# Fitting an antibody to the helical face of a Streptomyces restriction endonuclease

The surface this antibody Fv covered, on a restriction endonuclease from Streptomyces, consisted of two helical stretches and a loop between them. Alanines and leucines offered nonpolar patches among charged and polar side chains.

Target sequence: MVRRGPAQHVLQPHDYQQIVLQLTGHARAVAADVQRHAQQLSADNPRRAHADVVLEEAEQRLAVPLEGTAACAQNRARVVRDLYSRLDRLTEASPAAHA

Starting design: VH: EVQLVESGGGLVQPGGSLRLSCAASGFTLFFYDMNWVRQAPGKGLEWVGEIKNAANSYTTHYAESVKGRFTISRDDSKNSLYLQMNSLKTEDTAVYYCARAPFRASDYLSERSREMPWGQGTTVTVSS VL: DIVMTQTPLSLSVTPGQPASISCKSSQSLLNSYGYTLLNWVLQKPGQSPQRLIYEVSNRDSGVPDRFSGSGSGTDFTLKISRVEAEDVGVYYCMQDYSHWTFGQGTKLEIK

Modelled complex:
Amino acid sequence: MVRRGPAQHVLQPHDYQQIVLQLTGHARAVAADVQRHAQQLSADNPRRAHADVVLEEAEQRLAVPLEGTAACAQNRARVVRDLYSRLDRLTEASPAAHA
Amino acid sequence: EVQLVESGGGLVQPGGSLRLSCAASGFTLFFYDMNWVRQAPGKGLEWVGEIKNAANSYTTHYAESVKGRFTISRDDSKNSLYLQMNSLKTEDTAVYYCARAPFRASDYLSERSREMPWGQGTTVTVSS
Amino acid sequence: DIVMTQTPLSLSVTPGQPASISCKSSQSLLNSYGYTLLNWVLQKPGQSPQRLIYEVSNRDSGVPDRFSGSGSGTDFTLKISRVEAEDVGVYYCMQDYSHWTFGQGTKLEIK
Repeated sequence: MVRRGPAQHVLQPHDYQQIVLQLTGHARAVAADVQRHAQQLSADNPRRAHADVVLEEAEQRLAVPLEGTAACAQNRARVVRDLYSRLDRLTEASPAAHA
Repeated sequence: EVQLVESGGGLVQPGGSLRLSCAASGFTLFFYDMNWVRQAPGKGLEWVGEIKNAANSYTTHYAESVKGRFTISRDDSKNSLYLQMNSLKTEDTAVYYCARAPFRASDYLSERSREMPWGQGTTVTVSS
Repeated sequence: DIVMTQTPLSLSVTPGQPASISCKSSQSLLNSYGYTLLNWVLQKPGQSPQRLIYEVSNRDSGVPDRFSGSGSGTDFTLKISRVEAEDVGVYYCMQDYSHWTFGQGTKLEIK
């Protein structure tokens, strides 16, 4: 008997393309929120500098062409995760934002 | 490689309309404010307008000479910028460039984020 | 709108000699972060514009060190220590403190 069932169900490129599209839209939405919060901080605030680093990395990763592959989906998922981590730090640390 | 490529220029009669496109590659348009700049034959550079990114609510601003006639839009999912030109006048004859604003923050993380790339331009001629 | 005024509008230079271009803004270009948002842009014949200098004095990547920018307040200067044939074109000062405005341009020619 071949391992674990007769055939593995493998996602097709169009399934991955749909996943990548959704993750890209999600990454963009979180990135806009990160940027909006960071822009309220002064240029010498280290939280702004940290947000700018994450935003620059997100931009570079999202510049990779969209592909219907598991690797592209994983890349996009990492972008989303990193952006949420930064957003949490921005919203947790600054309830009274600089005007 | 970062590139901006304008298209859609051509010959049009006064009162006509034309739509320009700007295709971005090598960077993610979503993160940047974008500008249109034009240059009439033998003249200097003239700012046409801007569109801000999502973090700044896609707000648009226009030079007084084009306000009410031109509309800037963007489709970040297609990495593309657009200029809709209506009620064209002979004085709108120019080469039209799209150009990327750099990050406005004081943080200089990399040279690429600070760059101000320009496209090669597309020619619009408004003539009867 | 912020008005940018360049002088001279035309410059004819013997190769190897220096060149200097002045730019005045109608208001301060100093932002709240302490940066002065004054740029120099070159358009070579038949080419699209390219930025040479940002924030008064910072050269973009690939710009030769014979180009230098200086200034403060509303008065700015671009200097080319030794003009070369490849430096021919129209030089614009440009501000991005607000929506972009350009000087009228200085055409540099080789004599």

All structures and binding changes described here were computed, and none was measured. HC and LC mark the antibody's heavy and light chains, and residues without either label belong to the target. Numbering is sequential along each chain. Each variant was built on, and compared with, the working design, meaning the best one up to that point.

## The aromatic contacts and their neighbors

With HC F31Y/A55L, the binder was predicted to grip the target far worse. HC F31 had rested against A31, A58, E59 and L62, bridging both helices, while HC A55 sat against A32 and Q35. The variant could not be placed reliably, so crowding by the larger side chains is only an inference.

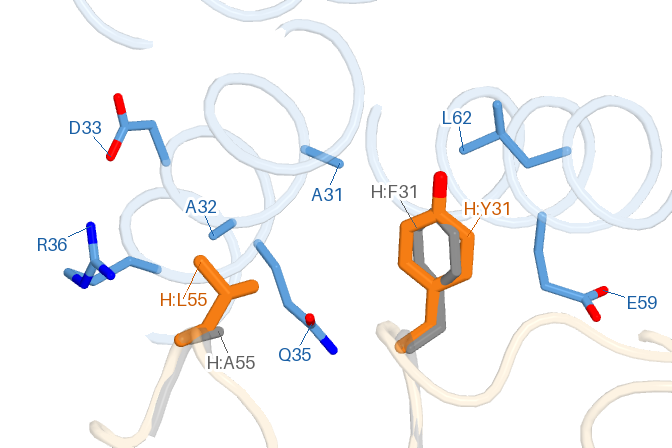
HC F31Y/A55L laid onto the earlier pose near A31, Q35 and E59, with old side chains gray, new ones orange and target residues blue. Only one of the repeated predictions is pictured each time, with dashes for its possible hydrogen bonds; the text goes by what most predictions agree on, which may be fewer bonds.

HC Y32V/S110Q appeared to impair predicted binding. HC Y32 had leaned on E59, and HC S110 had hydrogen-bonded to E56. Either contact may have suffered, but there was no trustworthy structure to show which.

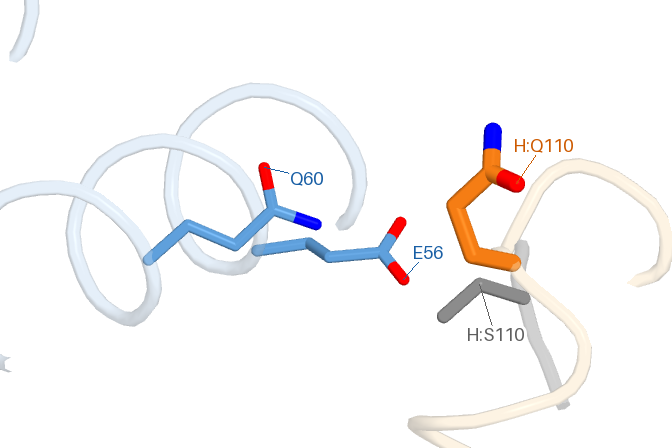
HC S110Q beside target E56 and Q60.

Variant HC F27M/F103G showed a large loss in computed affinity. HC F27 had only grazed E59 and A63, and HC F103 had just reached Q35, so the old contacts explain little. The new pose was uncertain, though the rings may have helped shape their own loops.

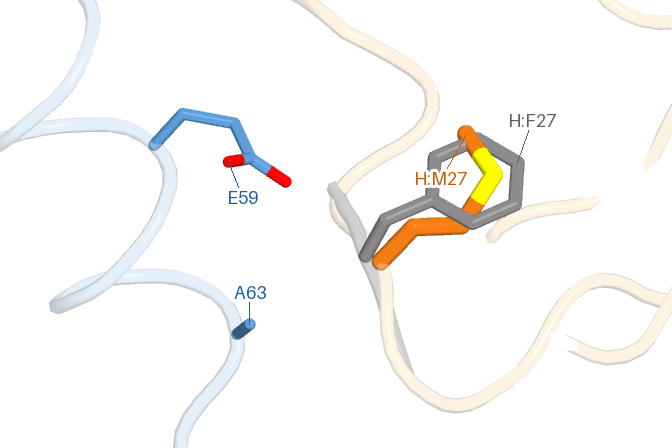
HC F27M laid onto the earlier pose near E59 and A63.

With HC A55E/LC Y33E, the modelled grip was far weaker. HC A55 had fitted against A32 and Q35, and LC Y33 against loop residues S42 and A43. Both sites received a charge that is costly to bury, but without a dependable pose neither edit could be singled out.

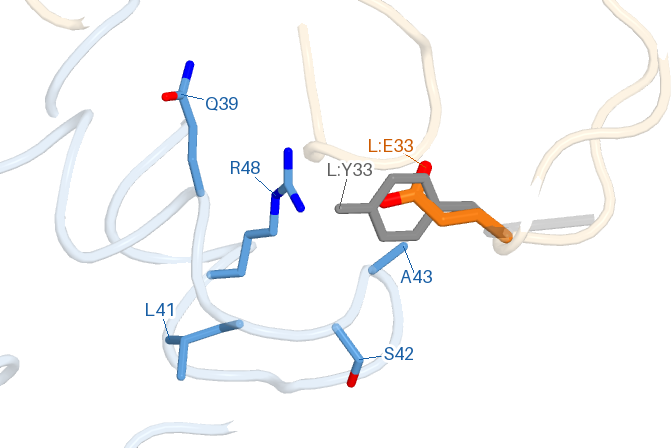
LC Y33E laid onto the earlier pose near S42, A43 and R48.

HC F27Y/F30Y appeared to impair computed binding severely. HC F30 had lain against R28, with HC F27 at the fringe of the site. Each edit added only a hydroxyl, which suggests that at least one position tolerated extra bulk or polarity poorly. The bound arrangement was unresolved, and the starting sequence remained the working design.

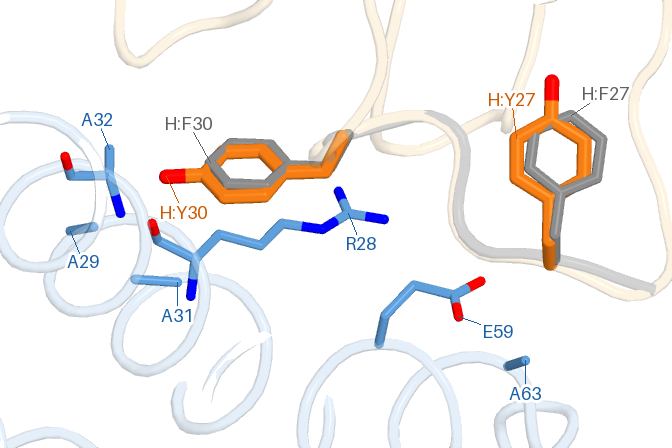
HC F27Y/F30Y laid onto the earlier pose near R28, A32, E59 and A63.

## CDR-H3, CDR-L1 and the target's charged residues

Variant HC D107K/S110R brought a predicted gain in affinity and became the working design. HC 107 made no lasting target contact before or after. HC R110 lay against E56 and hydrogen-bonded to it through the backbone, where serine had used its side chain. Neither new residue formed a salt bridge, so the benefit may have come from a more positive loop facing the acidic D52, E56 and E59.

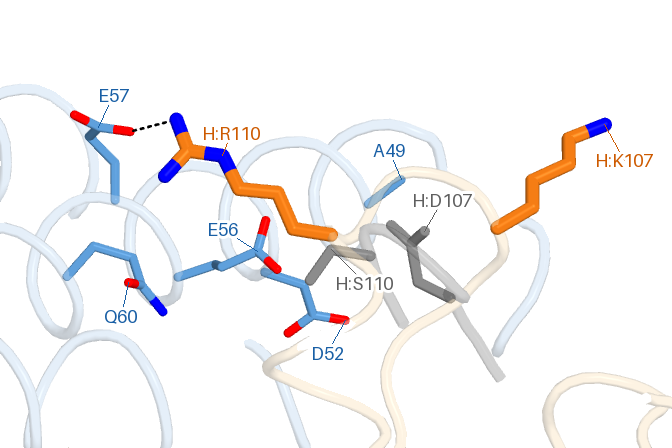
HC D107K/S110R with target D52, E56, E57 and Q60.

With HC R110S/LC Y33D, the binder was expected to grip far better, and both edits were carried forward alongside HC D107K. The restored serine bonded to E56 through both side chain and backbone. LC Y33, which by then touched A43 and hydrogen-bonded to R48, gave way to an aspartate that sat against A43 and bonded to its backbone. Elsewhere, HC R112 gained a salt bridge to E59 and HC F30 reached A32. A short acid plausibly suited the area around R48, although the two edits' shares could not be separated.

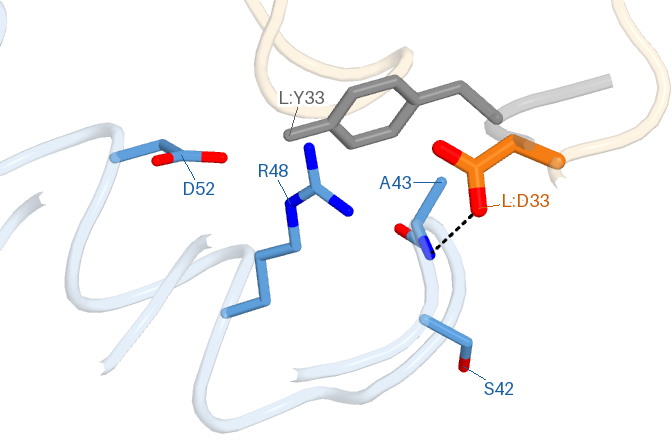
LC Y33D beside target S42, A43 and R48.

HC N53Q/R112H appeared to weaken modelled binding. Glutamine preserved the hydrogen bond from HC 53 to Q35, whereas histidine reduced the E59 salt bridge to a hydrogen bond. Histidine is usually neutral, which makes lost charge pairing a reasonable explanation.

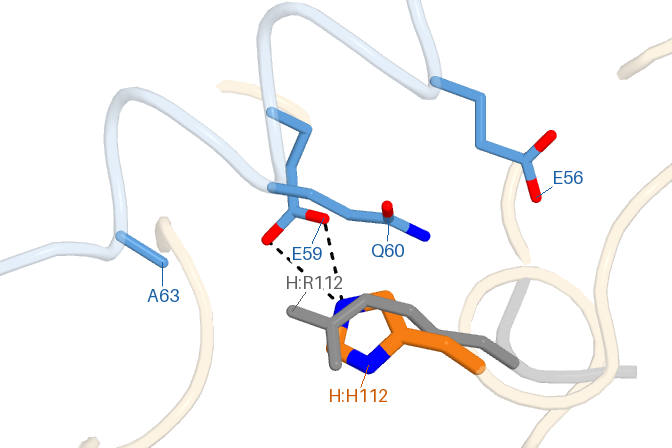
HC R112H near target E56, E59 and Q60.

Variant HC F31L/R112K registered a loss in predicted affinity. Leucine touched L55 and E59 and made a backbone hydrogen bond to Q35, but gave up the ring's contacts with A31, A58 and L62. HC F30 shifted from A32 toward A31 and L62, and HC D76 lost its bond to R28. Lysine kept the charge at HC 112 without holding E59, perhaps because it lacks arginine's reach and broad bonding tip.

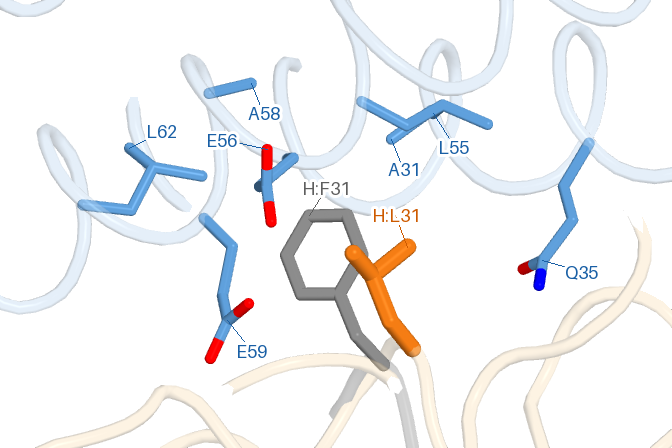
HC F31L among target A31, L55, E59 and L62.

With HC S110H/R112K, the computed grip was weaker. Histidine rested on E56 and retained the backbone bond, but the bond from the serine hydroxyl was gone. Lysine again failed to engage E59, so the variant had a poorer hold on both glutamates, a likely cause of the decline.

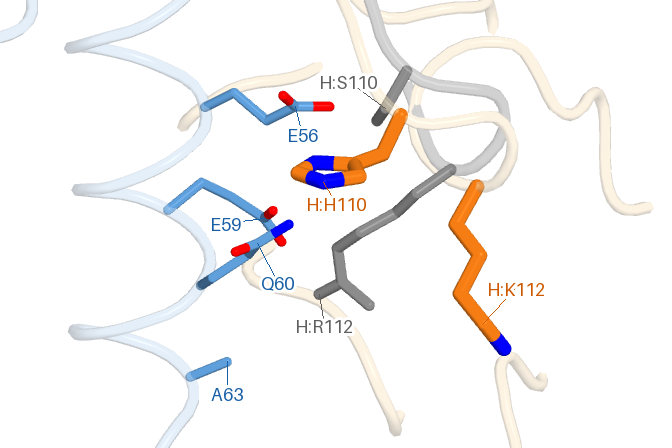
HC S110H/R112K facing target E56 and E59.

## Light-chain positions outside the contact area

LC D60A/D96S appeared to improve predicted binding, and both edits joined the working design. Neither position touched the target consistently, before or after. The contacts changed in CDR-H3 instead: HC R104 took over from HC A105 and HC S106 at D52, forming a salt bridge, and HC S113 settled against E56. Removing two negative charges may have eased the approach to an acidic surface or let that loop rearrange.

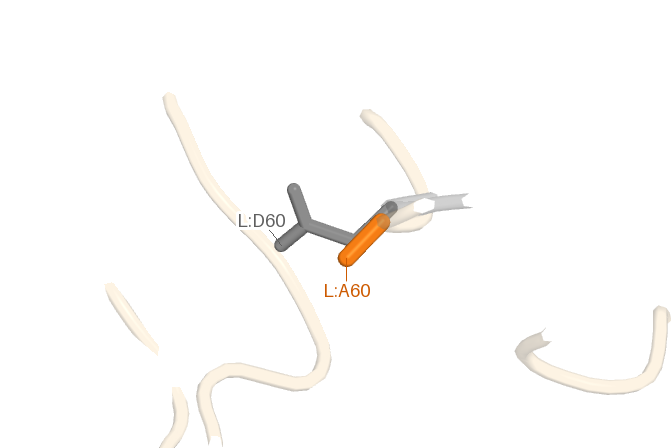
LC D60A, with no target residue close enough to draw.

## CDR-H1 and CDR-H3 across the two helices

Variant HC F31V/R112S showed a large drop in modelled affinity. The edits removed the ring spanning A31, A58, E59 and L62 along with the arginine paired to E59. No reliable complex emerged, but valine and serine were probably too short to fill those roles.

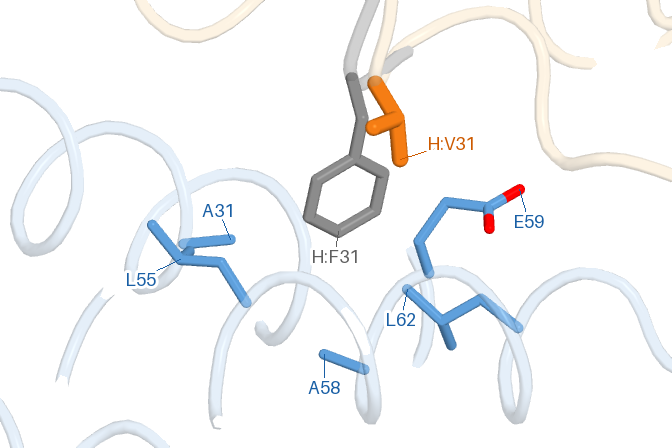
HC F31V laid onto the earlier pose near A31, A58, E59 and L62.

With HC F31R/S110Y, the binder was predicted to hold the target far less well. Arginine formed a salt bridge with E59 but left A31, A58 and L62, while tyrosine lost both of the serine's bonds to E56. HC T28 also lost its hydrogen bonds to the backbone of E59 and A63. A new charge pair apparently could not make up for the packing and bonding given away.

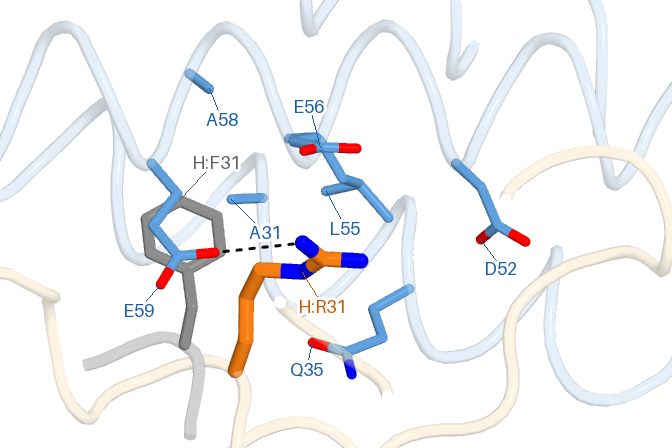
HC F31R among target A31, Q35, L55 and E59.

HC Y32S/F103Y appeared to impair computed binding. Serine no longer reached E59, and the ring at HC 103 moved from Q35 and L55 to D52, where it made a hydrogen bond. HC T28 lost the same backbone partners and HC F30 left A32, suggesting that CDR-H1 had shifted.

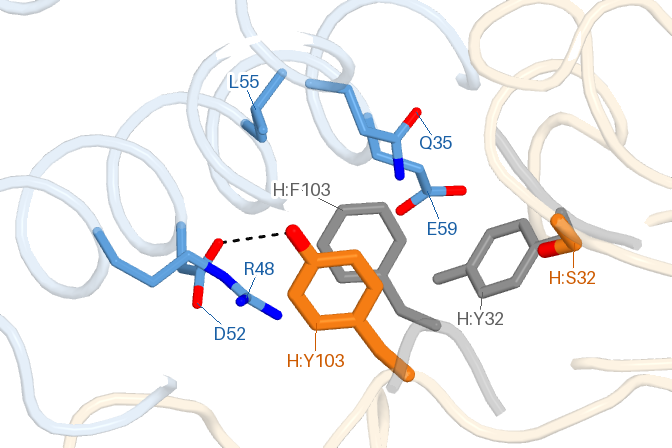
HC Y32S/F103Y with target Q35, D52, L55 and E59.

## Around R48, D52 and L55

Variant HC F30Q/R104V suffered a large loss in expected affinity. HC F30 had covered R28 and A32, and HC R104 had paired with D52 despite lying near the positive R48. Valine would relieve that repulsion but forfeit the salt bridge, and glutamine offers less nonpolar surface than a ring. The pose was too uncertain to confirm either effect.

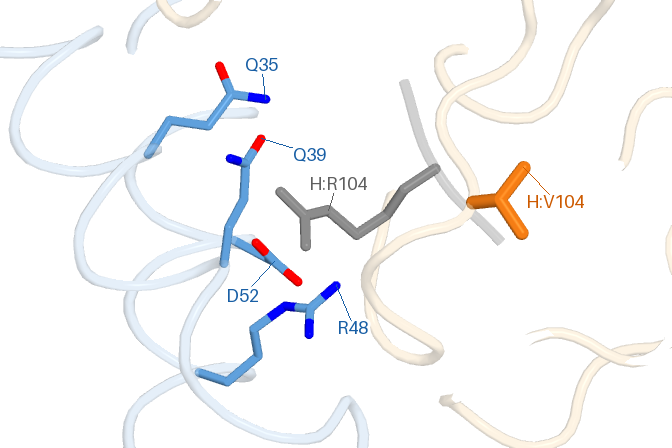
HC R104V laid onto the earlier pose near R48 and D52.

With HC L109S/LC D33N, the modelled grip was much weaker. HC L109 had lain across D52 and E56, whereas serine only brushed E56. LC D33, which at this stage touched A43 and formed a salt bridge with R48, became a neutral amide with just a hydrogen bond to R48. HC R104 also let go of D52, so lost packing and lost charge pairs may both have mattered.

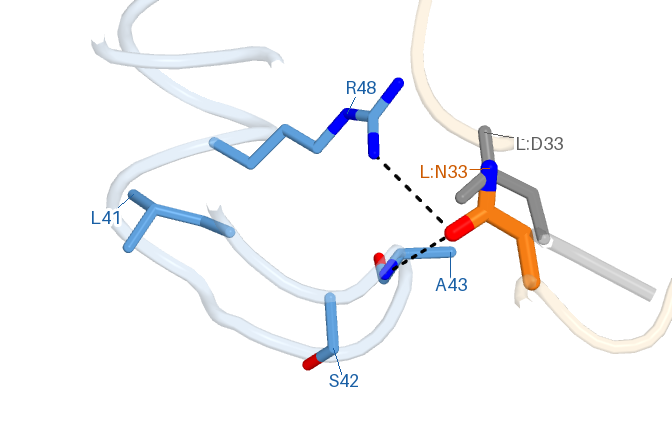
LC D33N beside target S42, A43 and R48.

HC F31M/F103V appeared to weaken predicted binding sharply. Methionine contacted Q35, L55 and E59 but, like leucine and arginine, missed A31, A58 and L62. Valine lost the hold of HC F103 on Q35 and L55, and HC T28 again lost bonds to the target backbone. Being hydrophobic did not seem sufficient for this pair, and ring shape probably counted too.

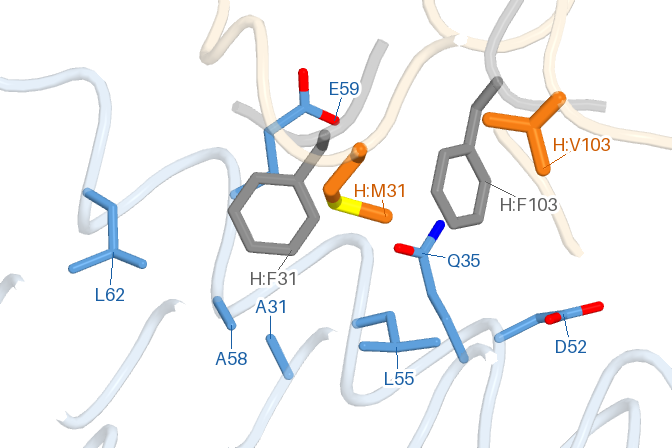
HC F31M/F103V among target A31, Q35, L55 and L62.

## What this surface wants from a binder

The best design overall carried HC D107K and LC Y33D/D60A/D96S, with HC 110 back at serine. It was predicted to bind far better than the start, and its interface was modelled with confidence.

Final design: VH: EVQLVESGGGLVQPGGSLRLSCAASGFTLFFYDMNWVRQAPGKGLEWVGEIKNAANSYTTHYAESVKGRFTISRDDSKNSLYLQMNSLKTEDTAVYYCARAPFRASKYLSERSREMPWGQGTTVTVSS VL: DIVMTQTPLSLSVTPGQPASISCKSSQSLLNSDGYTLLNWVLQKPGQSPQRLIYEVSNRASGVPDRFSGSGSGTDFTLKISRVEAEDVGVYYCMQSYSHWTFGQGTKLEIK

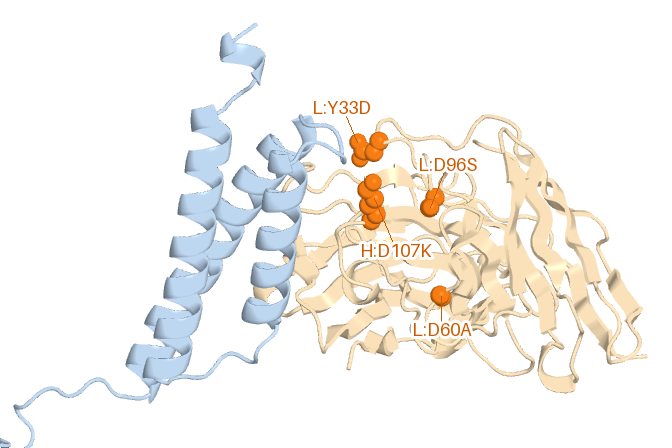
The final complex, with the target pale blue, the binder pale orange and side chains that differ from the start as orange spheres.

Because edits came in pairs, preferences at single positions remain inferences. Across the helices, the predictions favored phenylalanine at HC 30 against R28 and A32, at HC 31 against A31, A58, E59 and L62, and at HC 103 against Q35 and L55. HC Y32, HC L109 and the small HC A55 completed the packing, while HC T28 bonded to the target backbone.

For the charged residues, they favored arginine at HC 104 for D52 and at HC 112 for E59, a small hydroxyl at HC 110 for E56, and aspartate at LC 33 beside A43 and R48. They also favored shedding acidic side chains that had no target partner, at HC 107, LC 60 and LC 96.

The predictions argued against replacing the phenylalanines, even with tyrosine, against enlarging HC A55, and against treating lysine or histidine as a substitute for HC R112.